Mutations in a nanobody against a BlaI/MecI/CopY family regulator

The starting design was a 118-residue nanobody (VHH), modelled with its CDR loops against a largely helical surface of a BlaI/MecI/CopY family transcriptional regulator from Bacteroidales. All structures and outcomes here were computed from predicted interfaces, and none was measured.

Target: MPKLTEKEEEVMTFFWQNGRLAIRDVVALYPEPQPHFNTVSTYVHILEKKGYLTREKVGNSLAYSSAIDIEDYRKSTMKGVIRRFFDNSYMKIVSSFIKDEDISVDELKELIKIVEQNKEKK

Starting nanobody: QVQLVESGGGLVQAGGSLRLSCAASRSDVRILYWGWYRQAPGKQRELVADIFLKSFISYADSVKGRFTIARDNAKNTAYLQMNSLKPEDTAVYYCNAFALGGGLLILWGQGTQVTVSS

Structure prediction before any mutation:
């Protein structure tokens, strides 16, 4: 799953919180001063290319919806961190618990679940 | 709602030092990961240093030996000690955290400016 920049993540957060939005709706959700329409349009098209948004024709205009759930995005981001430090290895994660890395049993179970979900793709 | 609050940025002469801090606004969330990123004008945000759990640490090659990341779990705070600063270290520095607290949370601070004059 492609990584998001800070600005792209900000735009996606509007969609995760509000559902289907036209670009004008996204501009309206920013605090003042709001960005130009073309700036937001550029981010929306980048996010569509990255597979985070899908477009839909609503009447005579276009709207967009998230194609990737916020929880899946969060898990994918955490998988990236785990992969960098542990190579998605159950044994390295379990070894962290044994080495007293200040991790609880419940937290260890959460990390293993994240690795297990990725295992089928490797 | 959990917020990250950065502090410790500022203007410093080349060769000097700064210590950045990032504190979580609540103590009831478990932060597993802290990351420090930086973004200079016109450049992409880059990872500077991060720490996972107690002792899994990495540094960007450009800062190894000069910067040190640390965490204080009792205060839910991360630190970036920046020594031997160079003009090339000039950037907005952001802290990032991954937390567990009724689900997975990804948090970013608002950024703090670091300016290193020659």
């Amino acid at each position: 799953m492609p990584k998001l920049t800070e600005k792209e993540e900000e735009v996606m957060t509007f969609f995760w919180q509000n559902g289907r939005l036209a670009i004008r709706d996204v501009v309206a959700l920013y605090p003042e001063p709001q960005p130009h329409f073309n700036t937001v349009s550029t981010y929306v098209h980048i996010l569509e290319k990255k597979g985070y948004l899908t477009r839909e024709k609503v009447g005579n205009s276009l709207a967009y919806s998230s194609a990737i759930d916020i929880e899946d995005y969060r898990k994918s981001t955490m998988k990236g961190v785990i992969r960098r430090f542990f190579d998605n290895s159950y044994m390295k994660i379990v070894s962290s618990f044994i080495k007293d890395e200040d991790i609880s049993v419940d937290e260890l179970k959460e990390l293993i679940k994240i690795v297990e979900q990725n295992k089928e793709k490797k | 709602q959990v917020q990250l609050v950065e502090s410790g940025g500022g203007l410093v002469q080349a060769g000097g030092s700064l210590r950045l801090s990032c504190a979580a606004s609540r103590s009831d969330v478990r932060i597993l990961y802290w990351g420090w990123y930086r973004q200079a004008p016109g450049k992409q945000r880059e990872l500077v240093a991060d720490i996972f759990l107690k002792s899994f640490i990495s540094y960007a090659d450009s800062v190894k030996g000069r910067f040190t990341i640390a965490r204080d779990n009792a205060k839910n705070t991360a630190y970036l000690q920046m020594n031997s600063l160079k003009p090339e270290d000039t950037a907005v520095y952001y802290c990032n955290a991954f937390a567990l607290g009724g689900g997975l949370l990804i948090l970013w601070g608002q950024g703090t400016q670091v300016t290193v004059s020659s």

Numbering runs sequentially along each chain, not by an antibody scheme. Binder Y33, F52, F56 and F98 covered a hydrophobic patch that included target M78, V81, F85 and F86. At its edges, binder R30 formed salt bridges with target D102 and E107, and binder D50 with target R84. Each mutant was made from, and compared with, the best design up to that point, called the parent.

Mutant 1. F56H/A99L/G101K changed a CDR2 phenylalanine that lay against target F85, F86, S96 and E101, and two CDR3 residues without steady contacts. The verdict was a predicted affinity gain, and this mutant became the parent. H56 kept the aromatic contacts, left target E101 and hydrogen-bonded to target S96, while binder K54 lost its bond to the target D100 backbone. L99 and K101 made no steady contact. A polar ring may suit this edge of the patch, although it was not tested alone.

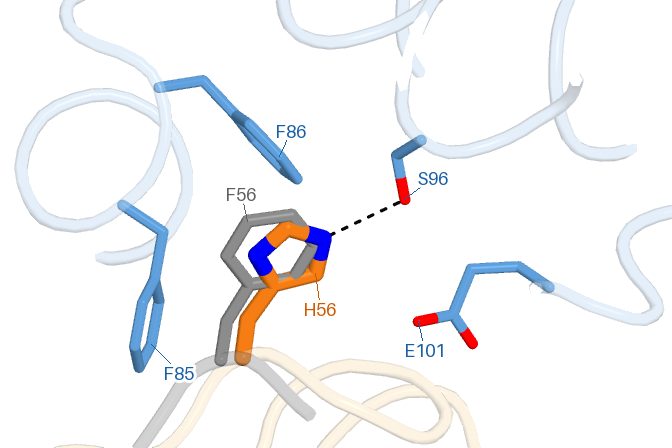
F56H near target F85, F86, S96 and E101, with the old side chain gray, the new one orange and target residues blue. Only one of the repeated predictions is pictured each time, with dashes for its possible hydrogen bonds; some don't hold up in repeat predictions, and the text doesn't count them.

Mutant 2. In F52M/L53F/F98I, the original F52 contacted target M78, V81, F85, F86 and L111, L53 touched target I103, and F98 rested on target T77, M78 and V81. Against the parent, the mutant lost heavily on predicted affinity. No reliable binding pose emerged, possibly because two aromatic rings were removed from the hydrophobic patch at once.

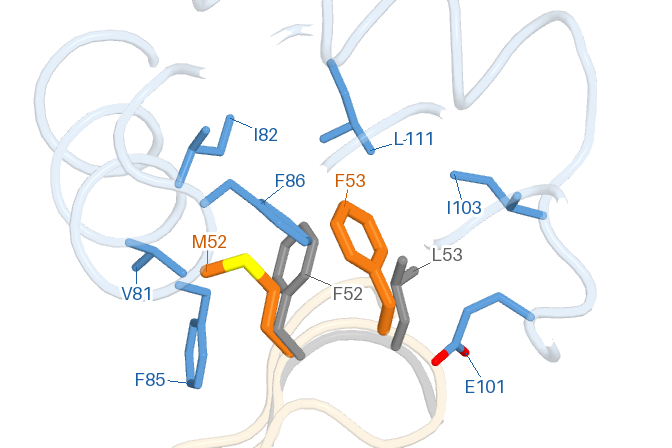
F52M and L53F overlaid on the parent pose, near target V81, F85, F86, I103 and L111.

Mutant 3. V29G/Y33M/I106G replaced V29, which had no steady contact, Y33, which lay on target V81, and I106, which lay on target R74 and T77. Predicted affinity fell sharply. The mutant could not be placed with confidence. Smaller side chains and glycine's added flexibility may have loosened the binding surface.

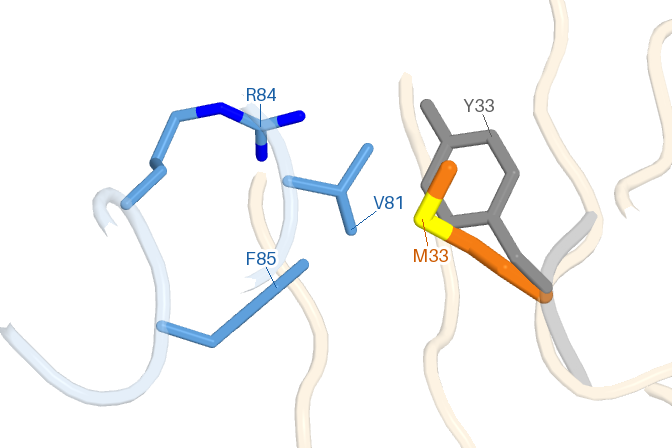
Y33M overlaid on the parent pose, near target V81, R84 and F85.

Mutant 4. Y33S/S58Y/I106V altered the same Y33 and I106, along with S58, which touched target F85 and hydrogen-bonded to target R84. The models suggested that this binder may well bind far less tightly. Its pose was uncertain. Serine probably could not cover target V81 as tyrosine had, and a large ring at binder position 58 may have crowded target F85.

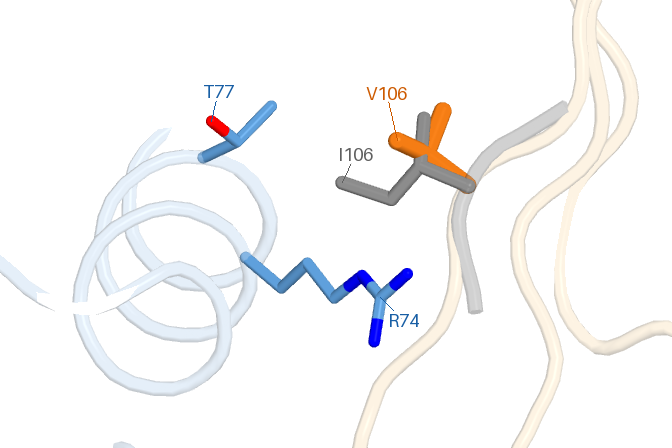
I106V overlaid on the parent pose, near target R74 and T77.

Mutant 5. Y33M/I106G revisited the contacts with target V81, R74 and T77, this time leaving binder V29 intact. It was flagged for a large predicted affinity loss. M33 still reached target V81, but G106 had no steady partner and the pose shifted, separating binder F98 from target V81 and binder L104 from target R74. V29G was therefore not needed for a large loss.

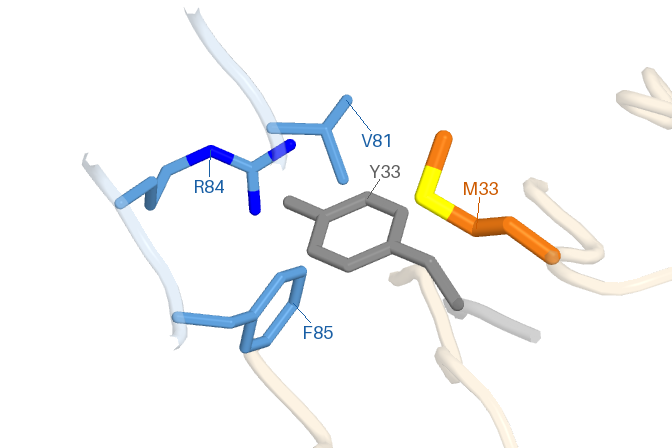
Y33M near target V81, R84 and F85.

Mutant 6. L53V/L105E/I106G changed L53, on target I103, L105, which only grazed target R74, and I106, on target R74 and T77. The result was a predicted gain, and the mutant became the parent.

The pose shifted. E105 formed a salt bridge with target K3, lay against target M78 and hydrogen-bonded to its backbone. V53 touched target D100 and I103, and G106 brushed the target's N-terminus. Binder framework residue Y37 gained hydrogen bonds to the backbone of target D72 and S76, while binder R45, F52 and F98 lost contact with target E6, M78 and T77, respectively. The new polar contacts plausibly outweighed these losses. Since I106G also appeared in mutants 3 and 5, its value probably depended on the accompanying mutations.

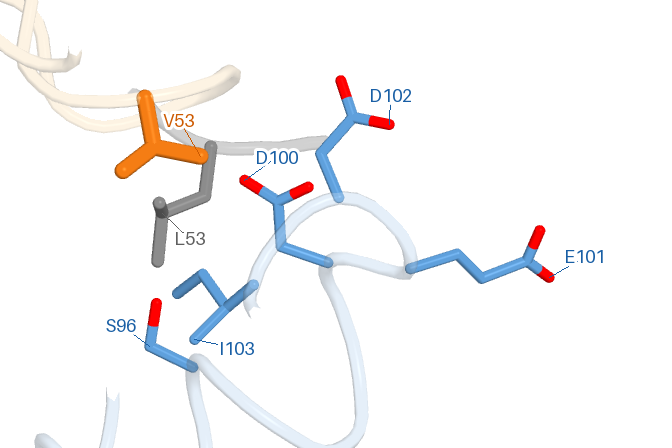
L53V near target S96, D100, E101, D102 and I103.

Mutant 7. D50E/S58E/F98V changed D50, the partner of target R84, S58, which like D50 touched target F85, and F98, on target M78 and V81. The mutant trailed the parent by a wide margin in predicted affinity. No dependable pose was found. Two glutamates beside target F85 may have fitted poorly, and valine offered less hydrophobic surface than phenylalanine.

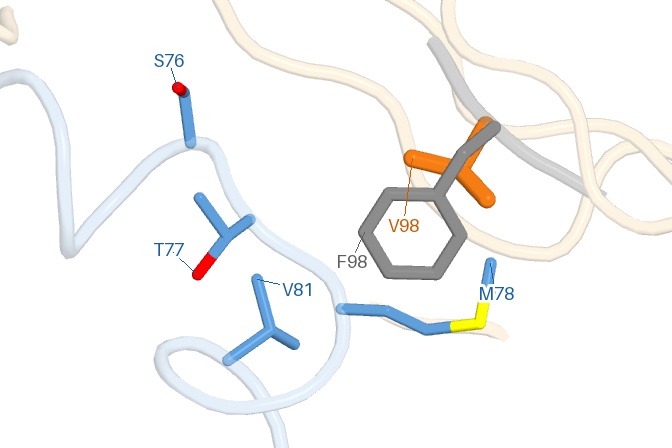
F98V overlaid on the parent pose, near target S76, T77, M78 and V81.

Mutant 8. Y33M/L104M replaced the tyrosine on target V81 and a leucine in marginal contact with target M78. Predicted affinity decreased. M33 stayed on target V81 and M104 reached target M78 and I114, but binder L32, F52 and F98 lost target E107, I82 and V81, respectively. Both here and in mutant 5, F98 left target V81, suggesting that the Y33 ring helped position its neighbors.

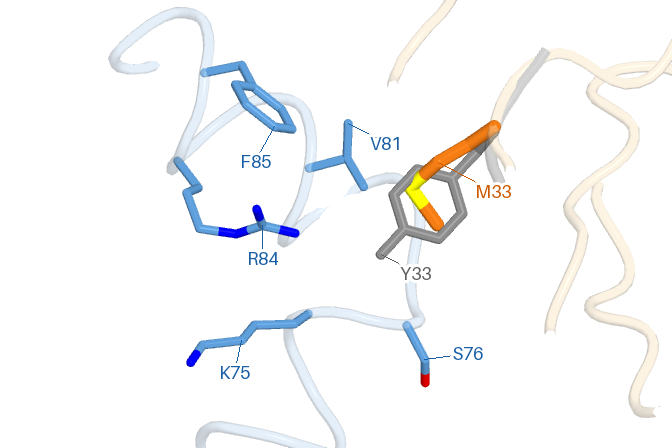
Y33M near target K75, S76, V81, R84 and F85.

Mutant 9. In R30Y/Y33T/K54Y, R30 had bonded to the target D102 backbone and paired with target E107, Y33 had covered target V81, and K54 had contacted target D100. This binder was expected to bind much more weakly. The models gave no trustworthy pose. Removing two positive charges beside an acidic stretch of the target was a plausible cause, as was losing Y33.

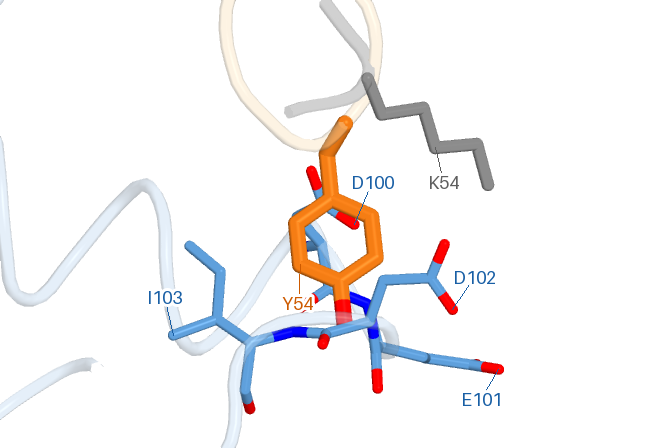
K54Y overlaid on the parent pose, near target D100, E101, D102 and I103.

Mutant 10. S58P/F98W changed the serine on target F85 and the phenylalanine on target M78 and V81. The prediction pointed to a large affinity loss. The binding mode was unresolved. Proline may have distorted CDR2, or tryptophan may have been too large for the site.

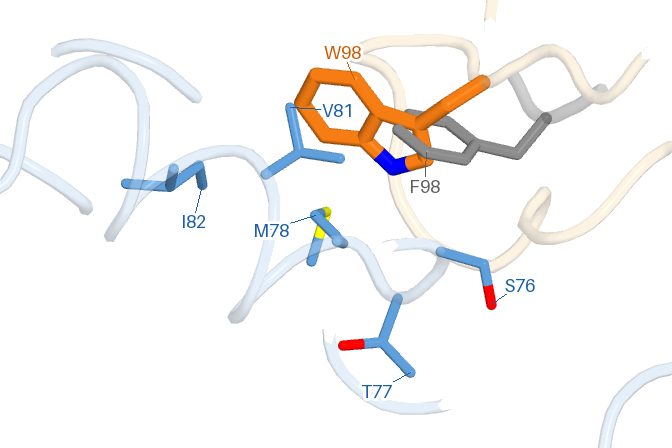
F98W near target S76, T77, M78, V81 and I82.

Mutant 11. F98M/L100A changed F98, on target M78 and V81, and L100, on target M78, E107, E110 and L111. The verdict was a predicted loss. M98 kept the old contacts and added target S76 and T77, but A100 retained only target E107. Binder F52 traded target I82 for M78, binder L104 gained target M78 and I114, and binder E105 lost its salt bridge to target K3. The new contacts apparently did not make up for that bridge and the leucine's reach.

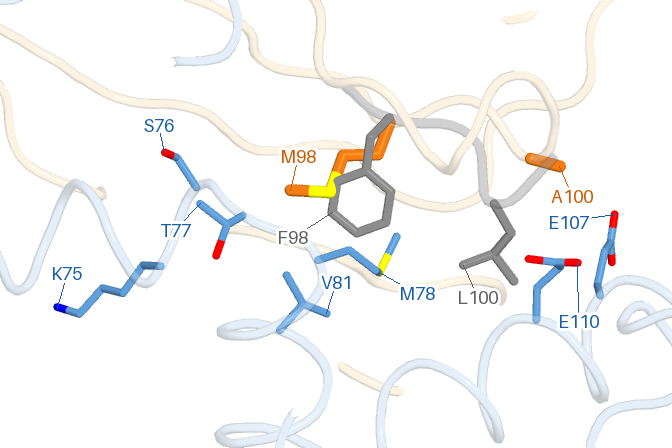
F98M and L100A near target S76, T77, M78, V81, E107 and E110.

Mutant 12. Y33R/F52S replaced the tyrosine on target V81 and the phenylalanine contacting target V81, I82, F85, F86 and L111. The mutant fell far behind the parent in predicted affinity. It had no well-defined pose. A charged residue and a small polar one were probably poor partners for this nonpolar surface.

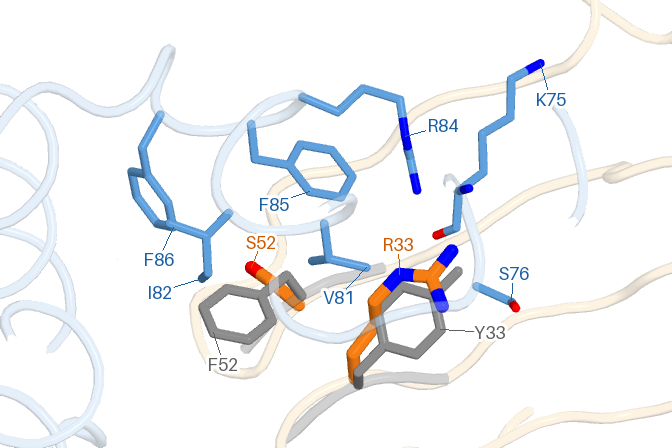
F52S and Y33R overlaid on the parent pose, near target V81, I82, R84, F85 and F86.

Mutant 13. L32S/V53L changed L32, which lay against target E107, and returned V53, on target D100 and I103, to leucine. Predicted affinity increased, and the mutant became the parent. S32 hydrogen-bonded to target E107, and L53 contacted target F86 and I103. Binder K101 gained a salt bridge with target D106, while binder L100 left target E110. Both mutations looked better matched, with a hydroxyl facing a carboxylate and leucine facing nonpolar residues, but their effects were not separated.

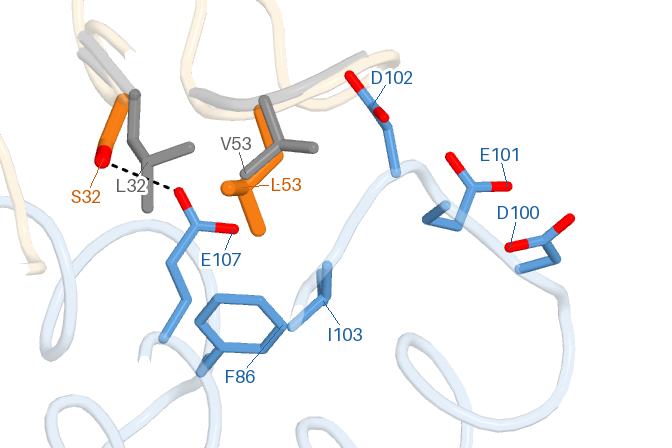
V53L and L32S near target F86, D100, I103 and E107.

Mutant 14. N96D/L99F/G106Y changed CDR3 residues that only brushed target S76, M78 and the N-terminus, respectively. It was flagged for a steep drop in predicted affinity. D96 and F99 made no steady contact, Y106 settled on target R74 and T77, and the pose shifted. Binder Y33, Q39 and R45 gained target F85, E6 and E9, respectively, but binder Y37 lost its hydrogen bonds to the target backbone. Bulk at binder position 106 may have been incompatible with the pose adopted in mutant 6.

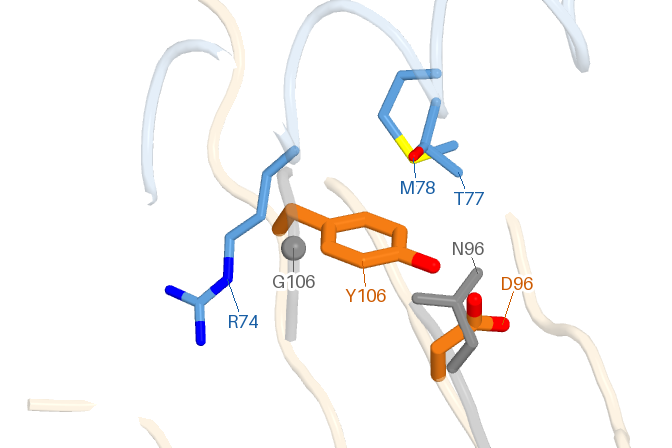
G106Y and N96D near target R74, T77 and M78, with the parent overlaid on the mutant's pose.

Mutant 15. R30Y/L100H replaced the arginine paired with target D102 and E107 and the leucine on target E107 and L111. The outcome was a large predicted loss. No convincing pose was obtained. Tyrosine could not form the salt bridges, and histidine probably suited target L111 less well.

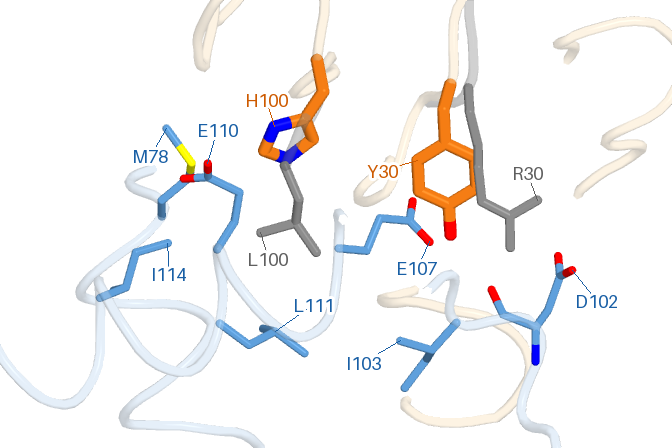
L100H and R30Y overlaid on the parent pose, near target M78, D102, E107 and L111.

Mutant 16. R30H/S32F changed the same arginine and the serine hydrogen-bonded to target E107. Against the parent, it lost on predicted affinity. H30 hydrogen-bonded to target E107 but formed no salt bridge, and F32 touched target M78. Binder F98 gained target S76, whereas binder L53 left target F86 and I103, and binder K101 lost target D106. Weaker pairing with the acidic residues was a likely cause.

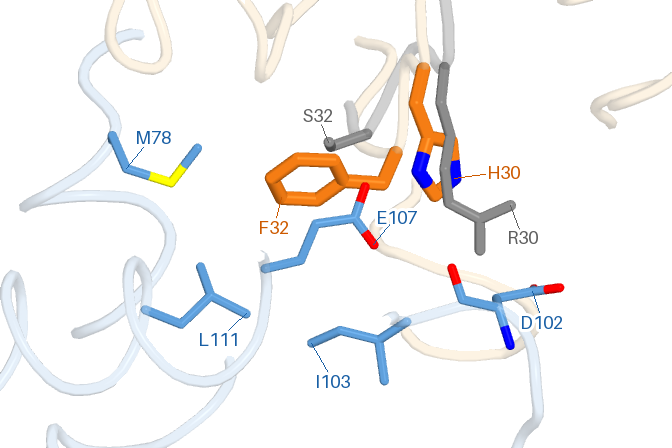
R30H and S32F near target M78, D102, I103 and E107.

Mutant 17. Y33E/S58G/G103V altered Y33, on target V81, S58, on target F85, and G103, which skimmed target M78. Computed affinity dropped steeply. The binder's placement was uncertain. A carboxylate beside target V81 was probably unfavorable, although either glycine change could also have disturbed a loop.

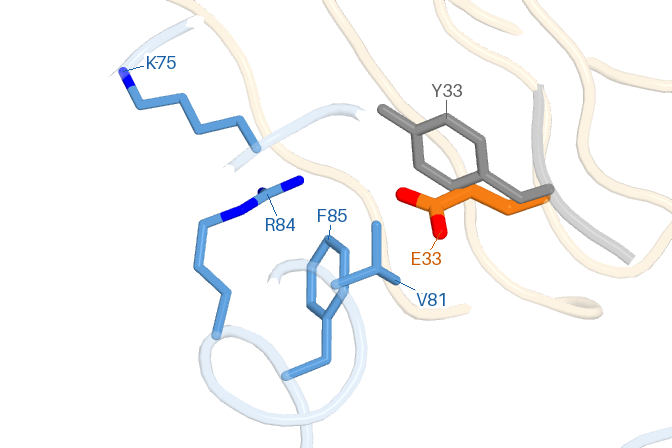
Y33E overlaid on the parent pose, near target K75, V81, R84 and F85.

Mutant 18. F52I/N96W/L100Y changed F52, in the middle of the hydrophobic patch, N96, in slight contact with target S76, and L100, on target E107 and L111. The models indicated that it may well bind much less tightly. No pose was well supported. Isoleucine may not have spanned the patch, and the two added rings may have caused crowding.

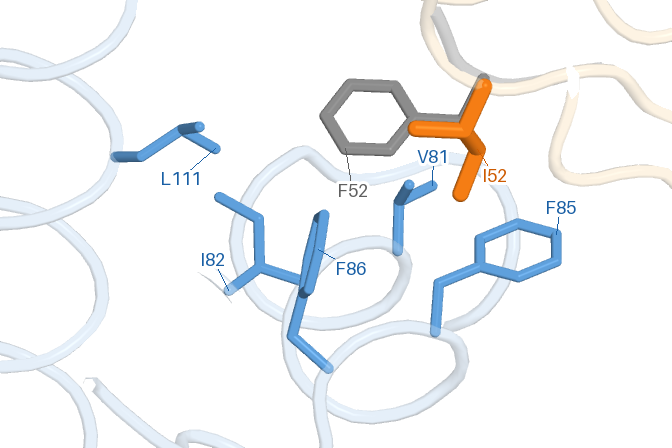
F52I overlaid on the parent pose, near target V81, I82, F85, F86 and L111.

Mutant 19. Y33L/L53V/N96D changed Y33, on target V81, L53, on target F86 and I103, and N96, at the edge of target S76. A large affinity loss was predicted. The complex could not be modelled confidently. V53 had been tolerated in mutant 6, so the lost tyrosine or the new charge seemed the likelier cause.

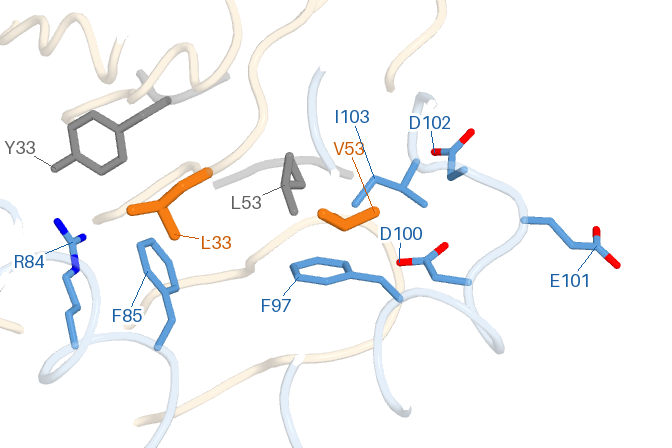
L53V and Y33L overlaid on the parent pose, near target R84, F85, D100 and I103.

Mutant 13 was the best design overall, with a confidently modelled interface and far better predicted affinity than the start. It carried L32S/F56H/A99L/G101K/L105E/I106G.

Final nanobody: QVQLVESGGGLVQAGGSLRLSCAASRSDVRISYWGWYRQAPGKQRELVADIFLKSHISYADSVKGRFTIARDNAKNTAYLQMNSLKPEDTAVYYCNAFLLKGGLEGLWGQGTQVTVSS

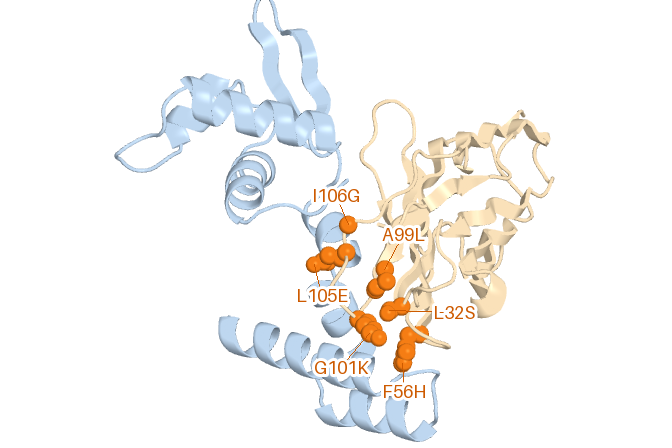
The final complex, with the target pale blue, the binder pale orange and side chains that differ from the start as orange spheres.

Every mutant combined mutations, so the preferences at single positions were inferred. On the hydrophobic patch from target M78 to F86, the predictions favored keeping binder Y33, F52 and F98, since every mutant that replaced one of these rings fared worse. They also favored leucine at binder positions 53 and 100, against target I103 and L111, and histidine at 56 and serine at 58, beside target F85.

Around the patch, the predictions favored complementary polar groups: binder R30 for target D102 and E107, S32 for target E107, K101 for target D106, D50 for target R84, and E105 for target K3. Glycine at binder position 106, together with E105, accompanied the preferred pose, in which framework residues Y37, Q44, R45, L47 and W108 also met the target. The changes to avoid, by these predictions, were replacing the central rings, removing the charge of R30, and adding bulk at binder positions 58, 100 or 106.